# Side-chain changes in a minibinder against a Pseudomonas DUF1330 protein

The target was a DUF1330 domain-containing protein from Pseudomonas. Its binding site combined a helix bearing arginines and hydrophobic residues with neighbouring strands and loops.

Target sequence: MHLVEIFLPLNTNDGAPQPVELFRRVREQLAEQFGGVTAFTRNPAKGISLLEDNERSEDYIIVYEVMVEAVDRLWWQRYKCDLEEHFHQEEILIRVTAVSLIR

Starting 91-residue minibinder: MTRAERYERHAELLEEARRLTDPGDIHDTLIEIAAIFPPLGFLEFEPSEDEETGETVFELRGRFRSESGRVVEATIRASQSSFEYEERVLN

A model of the two together, with the target as the first chain:
């Protein structure tokens, strides 16, 4: 069993809100492919997104989580590239963690 | 987006969220609300389950500067059957 975490920025690099349709599409695609998805927000570490403008120096991300029995690396690599294109990001982080469920 | 447009959009989204009953739509609309204002060092979005109804409850908490210039902390709790909005002025 694997936990897959997808880290998506709430705002563009210029600070404007990302189009809500992008997040809706991700939720729908993951739900269709894997039967469900969970999202929550998280502050990135300051050293990673450091920029110094007053109150606007911090970036926030949405983390989408899916649980999968097997990780199709080719599918996830292609999906990562698709996300990078649509969100206009040089890199979208996708983290895979092996997990055991307590039943 | 101008400052005035951000406040207008925020009010529109709050009124829209109040009418939503589909969990996916609620989720997406709260994410849109979360992105409107530059965060003041605090933003949380978390799903949970209501013990009495079994419904998914989405909670969005964040700090932003109100039109009057005060820093407020707002909390939205929304589910298929309920919607709550609360503001608290900080200081």
């Amino acid at each position: 069993m694997h936990l897959v975490e997808i880290f998506l920025p709430l705002n563009t690099n210029d600070g404007a809100p990302q189009p809500v349709e992008l997040f809706r599409r991700v939720r729908e695609q993951l739900a269709e492919q894997f039967g469900g998805v969970t999202a929550f927000t998280r502050n990135p570490a300051k050293g990673i997104s450091l920029l110094e403008d007053n109150e606007r120096s911090e970036d926030y991300i949405i983390v989408y989580e899916v649980m999968v029995e097997a990780v199709d690396r080719l599918w996830w690599q292609r999906y990562k590239c698709d996300l990078e294109e649509h969100f206009h990001q040089e890199e979208i982080l996708i983290r895979v963690t092996a997990v055991s469920l307590i039943r | 987006m101008t400052r005035a447009e951000r406040y207008e959009r925020h009010a529109e989204l709050l009124e829209e969220a109040r009418r939503l009953t589909d969990p996916g739509d609620i989720h997406d609309t709260l994410i849109e609300i979360a992105a409107i204002f530059p965060p003041l060092g605090f933003l949380e979005f978390e799903p949970s389950e209501d013990e009495e109804t079994g419904e998914t409850v989405f909670e969005l908490r964040g700090r932003f500067r109100s039109e009057s210039g005060r820093v407020v902390e707002a909390t939205i709790r929304a589910s298929q059957s309920s919607f709550e909005y609360e503001e608290r002025v900080l200081n």

All structures and binding effects described here were predicted by computation, and none was measured. Each round altered the incumbent, the best design so far. Target residues are always labelled as such; all others belong to the binder.

## Round 1: E44Q

E44, on the first strand, had no stable contact with the target. The variant scored level with the incumbent and was not kept. The pose shifted and L43 gained packing against target T41, which Q44 only grazed.

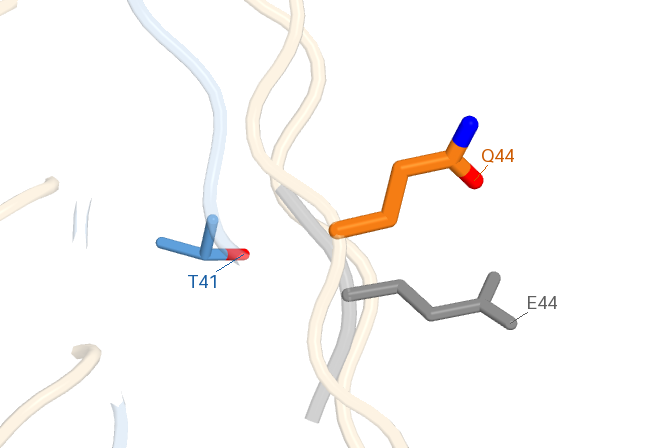
E44Q near target T41, with the old side chain gray, the new one orange and the target blue. Each close-up shows one of several predicted models, with close polar atoms joined by dashes; a bond that most other predictions lack is treated as absent in the text.

## Round 2: P39K

Loop residue P39 rested against target Y60. Computed binding went up, and the change was kept. K39 preserved that packing and added a hydrogen bond to target N11, probably because lysine offers both a hydrocarbon stem and a donor group that proline lacks.

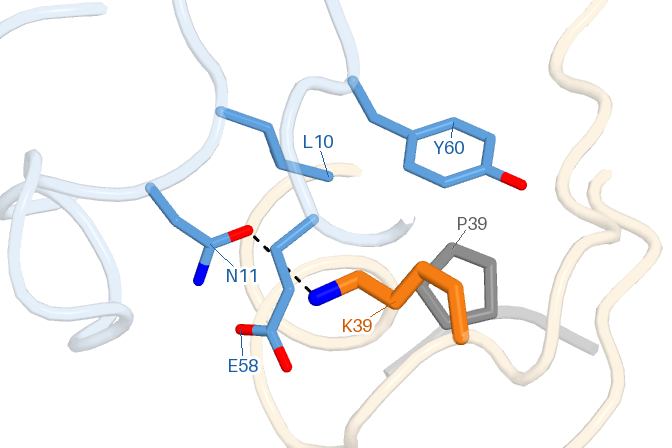
P39K with target L10, N11, E58 and Y60.

## Round 3: A35Y+E44V

A35, on the second helix, packed against target L10 and P17 and made a backbone hydrogen bond to target N11; E44 brushed target P44. The pair scored far below the incumbent and was dropped. No reliable pose emerged. Tyrosine may have overfilled alanine's space, though its effect was not isolated.

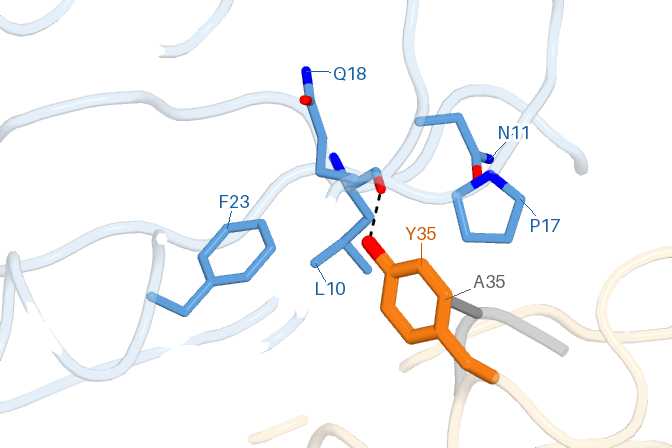
A35Y with target L10, N11 and P17.

## Round 4: P47Q

P47, on the first strand, lay against target F40. The variant scored above the incumbent and replaced it. Q47 only skimmed target T38 and A39, but H27 gained a hydrogen bond to target Y64, suggesting an indirect benefit from replacing the rigid proline.

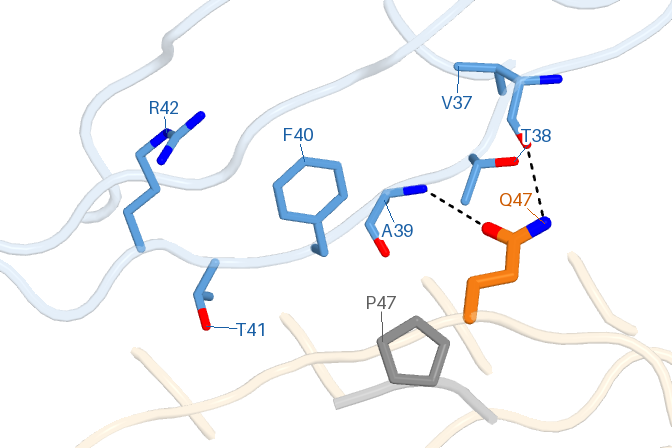
P47Q with target T38, A39 and F40.

## Round 5: D28N+F45M+R65K

D28, on the second helix, formed salt bridges with target R24 and R27. On the strands, F45 packed against target T41 and R65 had no lasting contact. Computed binding went down sharply, and the set was discarded. The binder could not be placed reliably. Neutralising D28 was a plausible but unseparated cause.

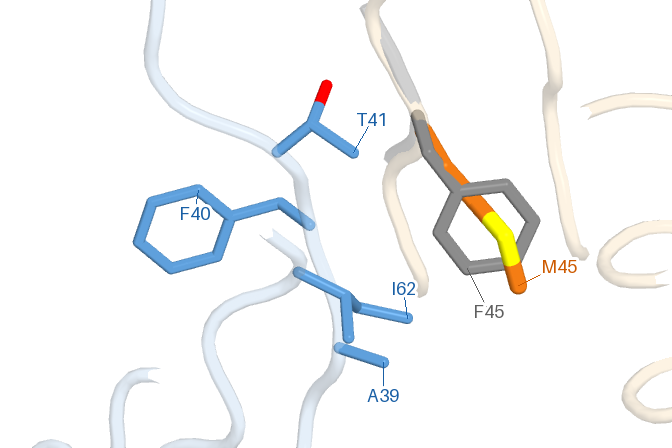
F45M with target T41 and I62.

## Round 6: G24D+H27E

On the second helix, G24 grazed target R27, while H27 packed against target R27 and Y64 and hydrogen-bonded to the latter. The pair scored above the incumbent and was carried forward. Both new acids formed salt bridges with target R27. D24 also made a backbone hydrogen bond to it, and E27 hydrogen-bonded to target T41 and Y64. Charge complementarity probably explained the joint gain.

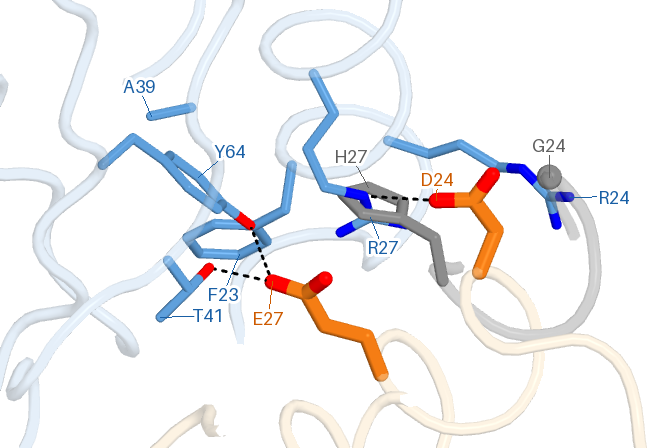
G24D+H27E with target R27, T41 and Y64.

## Round 7: D24R+G41K

D24 held target R27 by a salt bridge and a backbone hydrogen bond; loop residue G41 lightly touched target Y60. Computed binding went down, and the incumbent stayed. K41 made a backbone hydrogen bond to target Y60, but the new arginine merely brushed target R24 and R27, and E27 lost its bond to target Y64. Charge reversal may have outweighed any gain.

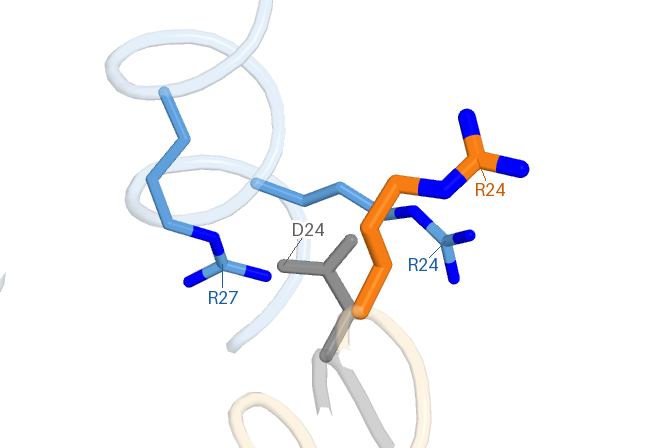
Binder D24R with target R24 and R27.

## Round 8: K39P+E44P+F45I

K39 contacted target N11 and Y60, E44 had no regular partner, and F45 packed against target T41 and I62. The variant scored far below the incumbent and was dropped. P39 still engaged target Y60 but not target N11, while P44 and I45 only skimmed the region around target N43. Lost packing and a proline-distorted strand may both have contributed.

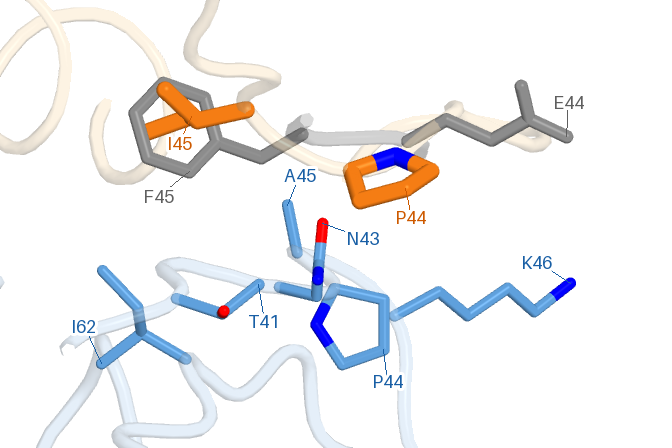
E44P+F45I with target T41, N43, A45 and I62.

## Round 9: E27R+F42Y

E27 paired with target R27 and hydrogen-bonded to target T41 and Y64; loop residue F42 made a backbone hydrogen bond to target Y60. Computed binding went down steeply, and neither change was kept. The pose was uncertain. Repulsion between arginines was a likely factor, although F42Y could not be excluded.

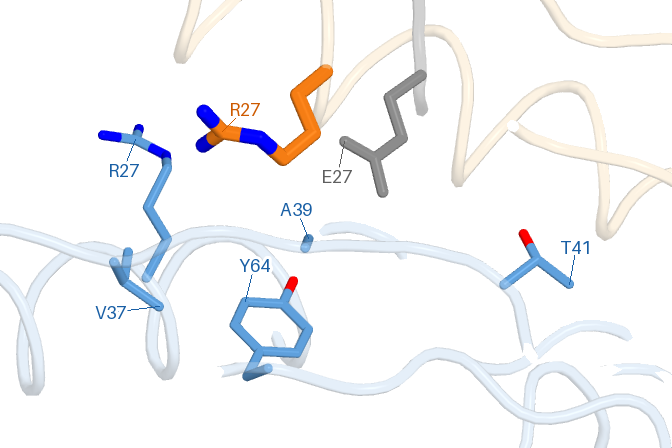
Binder E27R with target R27, T41 and Y64.

## Round 10: D28Y+E44N+Q47T

D28 bridged target R24 and R27 and packed against target V20. E44 lacked a stable contact, and Q47 lay against target T41. The combination scored far below the incumbent and was set aside. It yielded no dependable pose, and loss of the D28 charge was again a possible cause.

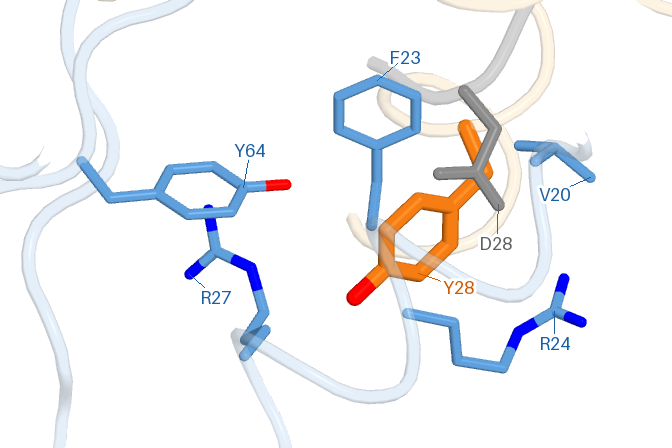
D28Y with target V20, R24 and R27.

## Round 11: E27W

This change alone replaced the glutamate linking target R27, T41 and Y64. Computed binding went far down, so E27 stayed. No trustworthy complex was predicted. Tryptophan cannot form the salt bridge and was probably too bulky for this polar spot.

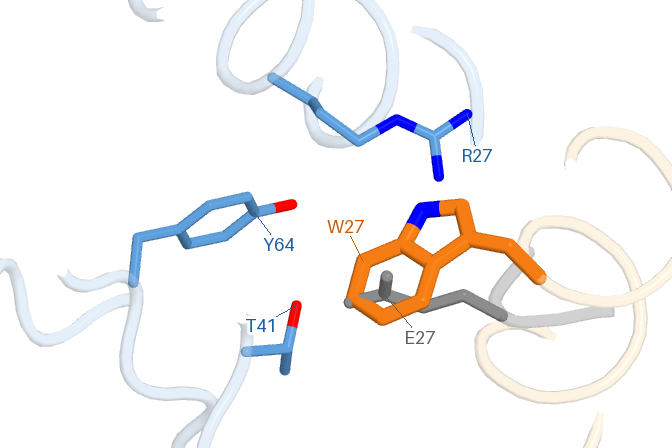
E27W with target R27, T41 and Y64.

## Round 12: D25P

D25, on the second helix, formed a salt bridge with target R24. The variant scored far below the incumbent and was rejected. P25 made no lasting contact, the pose shifted, and D24 and D28 each lost a contact with the target arginines. Proline removed a charge and may also have altered the helix.

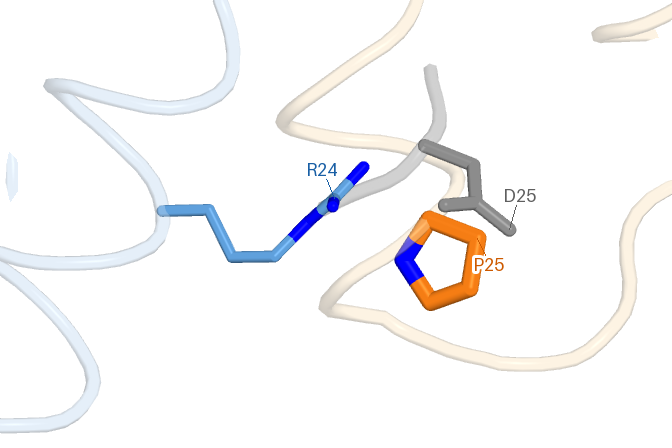
D25P with target R24.

## Round 13: E44L

E44 had no consistent partner on the target. Computed binding was essentially unchanged, and the incumbent stood. L44 only grazed target N43, while E32 gained packing against target V20. Together with E44Q, this suggested a peripheral position.

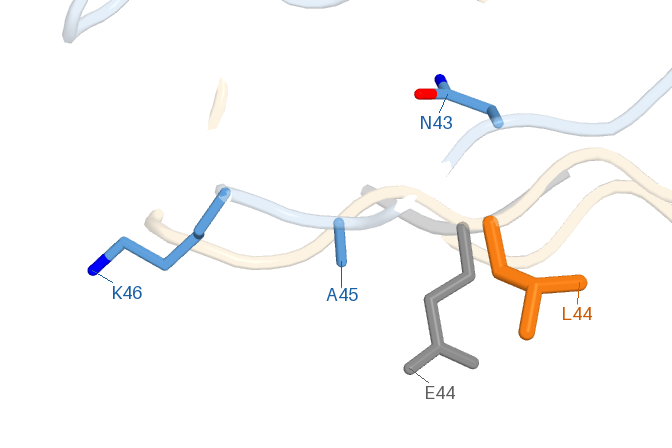
E44L with target N43, A45 and K46.

## Round 14: D28E

D28 sat against target V20 and R24, with salt bridges to target R24 and R27. The variant scored far below the incumbent and was discarded. Its placement was unreliable. Because glutamate keeps the charge but adds a methylene group, side-chain length appeared to matter here.

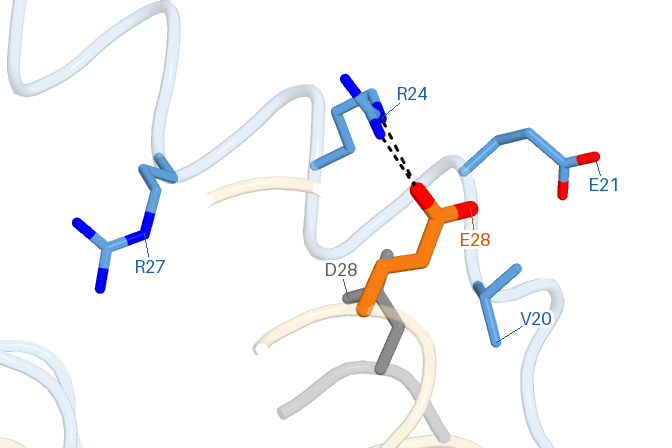
D28E with target V20, E21, R24 and R27.

## Round 15: D28I+L43W

D28 engaged both target arginines, and L43, on the first strand, packed against target Y60. Computed binding went down heavily, and the pair was dropped. No convincing pose was found. Losing the aspartate could have sufficed, leaving the effect of tryptophan unknown.

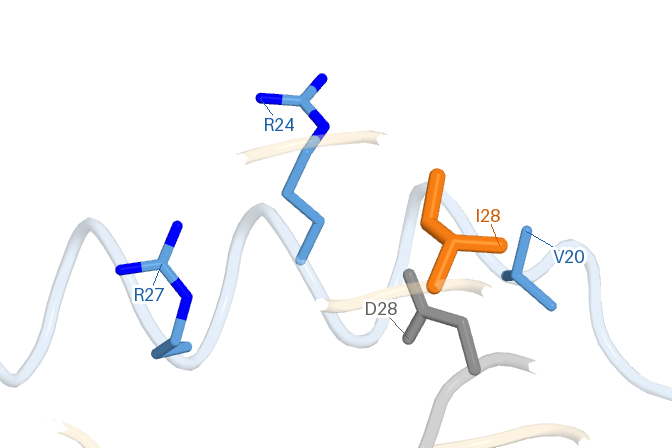
D28I with target V20, R24 and R27.

## Round 16: D22Q

Loop residue D22 formed a salt bridge with target R24. The variant scored about even with the incumbent and was not adopted. Q22 made no stable contact, so the bridge seemed dispensable, perhaps because D25 and D28 already paired with that arginine.

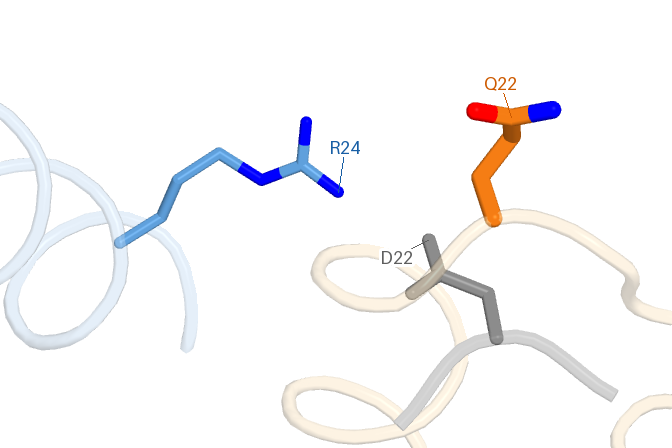
D22Q with target R24.

## Round 17: L43Y+G62R+R63K

L43 rested on target Y60, while G62 and R63, on the second strand, had no persistent contacts. Computed binding went up, and all three changes were kept. Y43 packed against target L10, Y60 and I61 and hydrogen-bonded to the backbone of target I61; L40 gained a backbone hydrogen bond to target Y60. R62 remained unengaged, and K63 brushed target Y60. The tyrosine's ring and hydroxyl offered the likeliest explanation, but it was not tested alone.

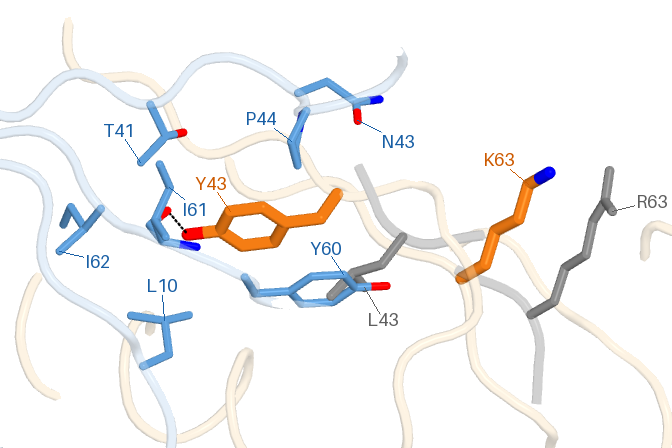
L43Y+R63K with target L10, Y60 and I61.

## Round 18: S66D

S66, on the second strand, made no sustained contact with the target. Computed binding held steady, and serine stayed. D66 found no partner either, consistent with a position outside the interface.

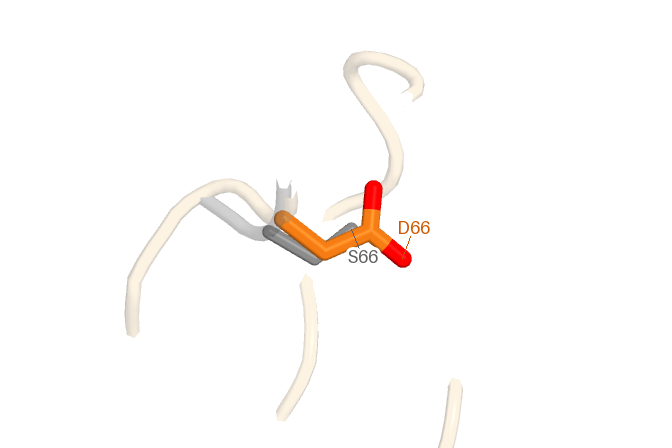
S66D, with no target residue close enough to draw.

## Round 19: D25E+K63F

D25 paired with target R24, and K63 lightly touched target Y60. The variant scored far below the incumbent and was not kept. It gave no reliable pose. A longer acid may have fitted poorly, but the phenylalanine could also have been responsible.

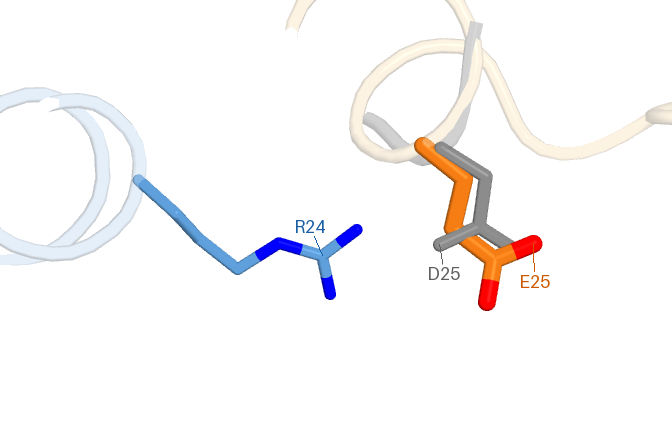
D25E with target R24, the variant laid onto the earlier design's pose.

## The final design and what the target favored

The best design came from round 17 and carried G24D+H27E+P39K+L43Y+P47Q+G62R+R63K. It scored far above the start, with a confidently predicted interface.

Final sequence: MTRAERYERHAELLEEARRLTDPDDIEDTLIEIAAIFPKLGFYEFEQSEDEETGETVFELRRKFRSESGRVVEATIRASQSSFEYEERVLN

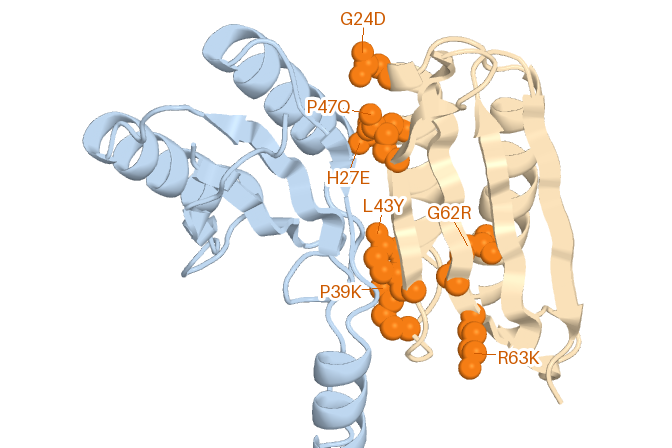
The final complex, with the target pale blue, the binder pale orange and side chains that differ from the start as orange spheres.

The predictions favored an acidic second helix, with D24, D25, E27 and D28 facing target R24 and R27. Position 28 appeared to need aspartate specifically, since even glutamate sharply lowered computed binding. Beside these acids, I31 packed against target V20, F23 and I62, though it was never varied, and the small A35 sat against target P17.

Beyond the helix, the predictions favored lysine at 39 reaching target N11, backbone hydrogen bonds from residues 40 to 42 to target Y60, and probably tyrosine at 43 and phenylalanine at 45 against target I61 and I62, respectively. Positions 22, 44 and 66 tolerated the single changes tried. The predictions argued against replacing D28, tryptophan at 27 and proline at 25. Combined changes also cautioned, less directly, against positive charge at 24 or 27, bulk at 35 and proline at 44.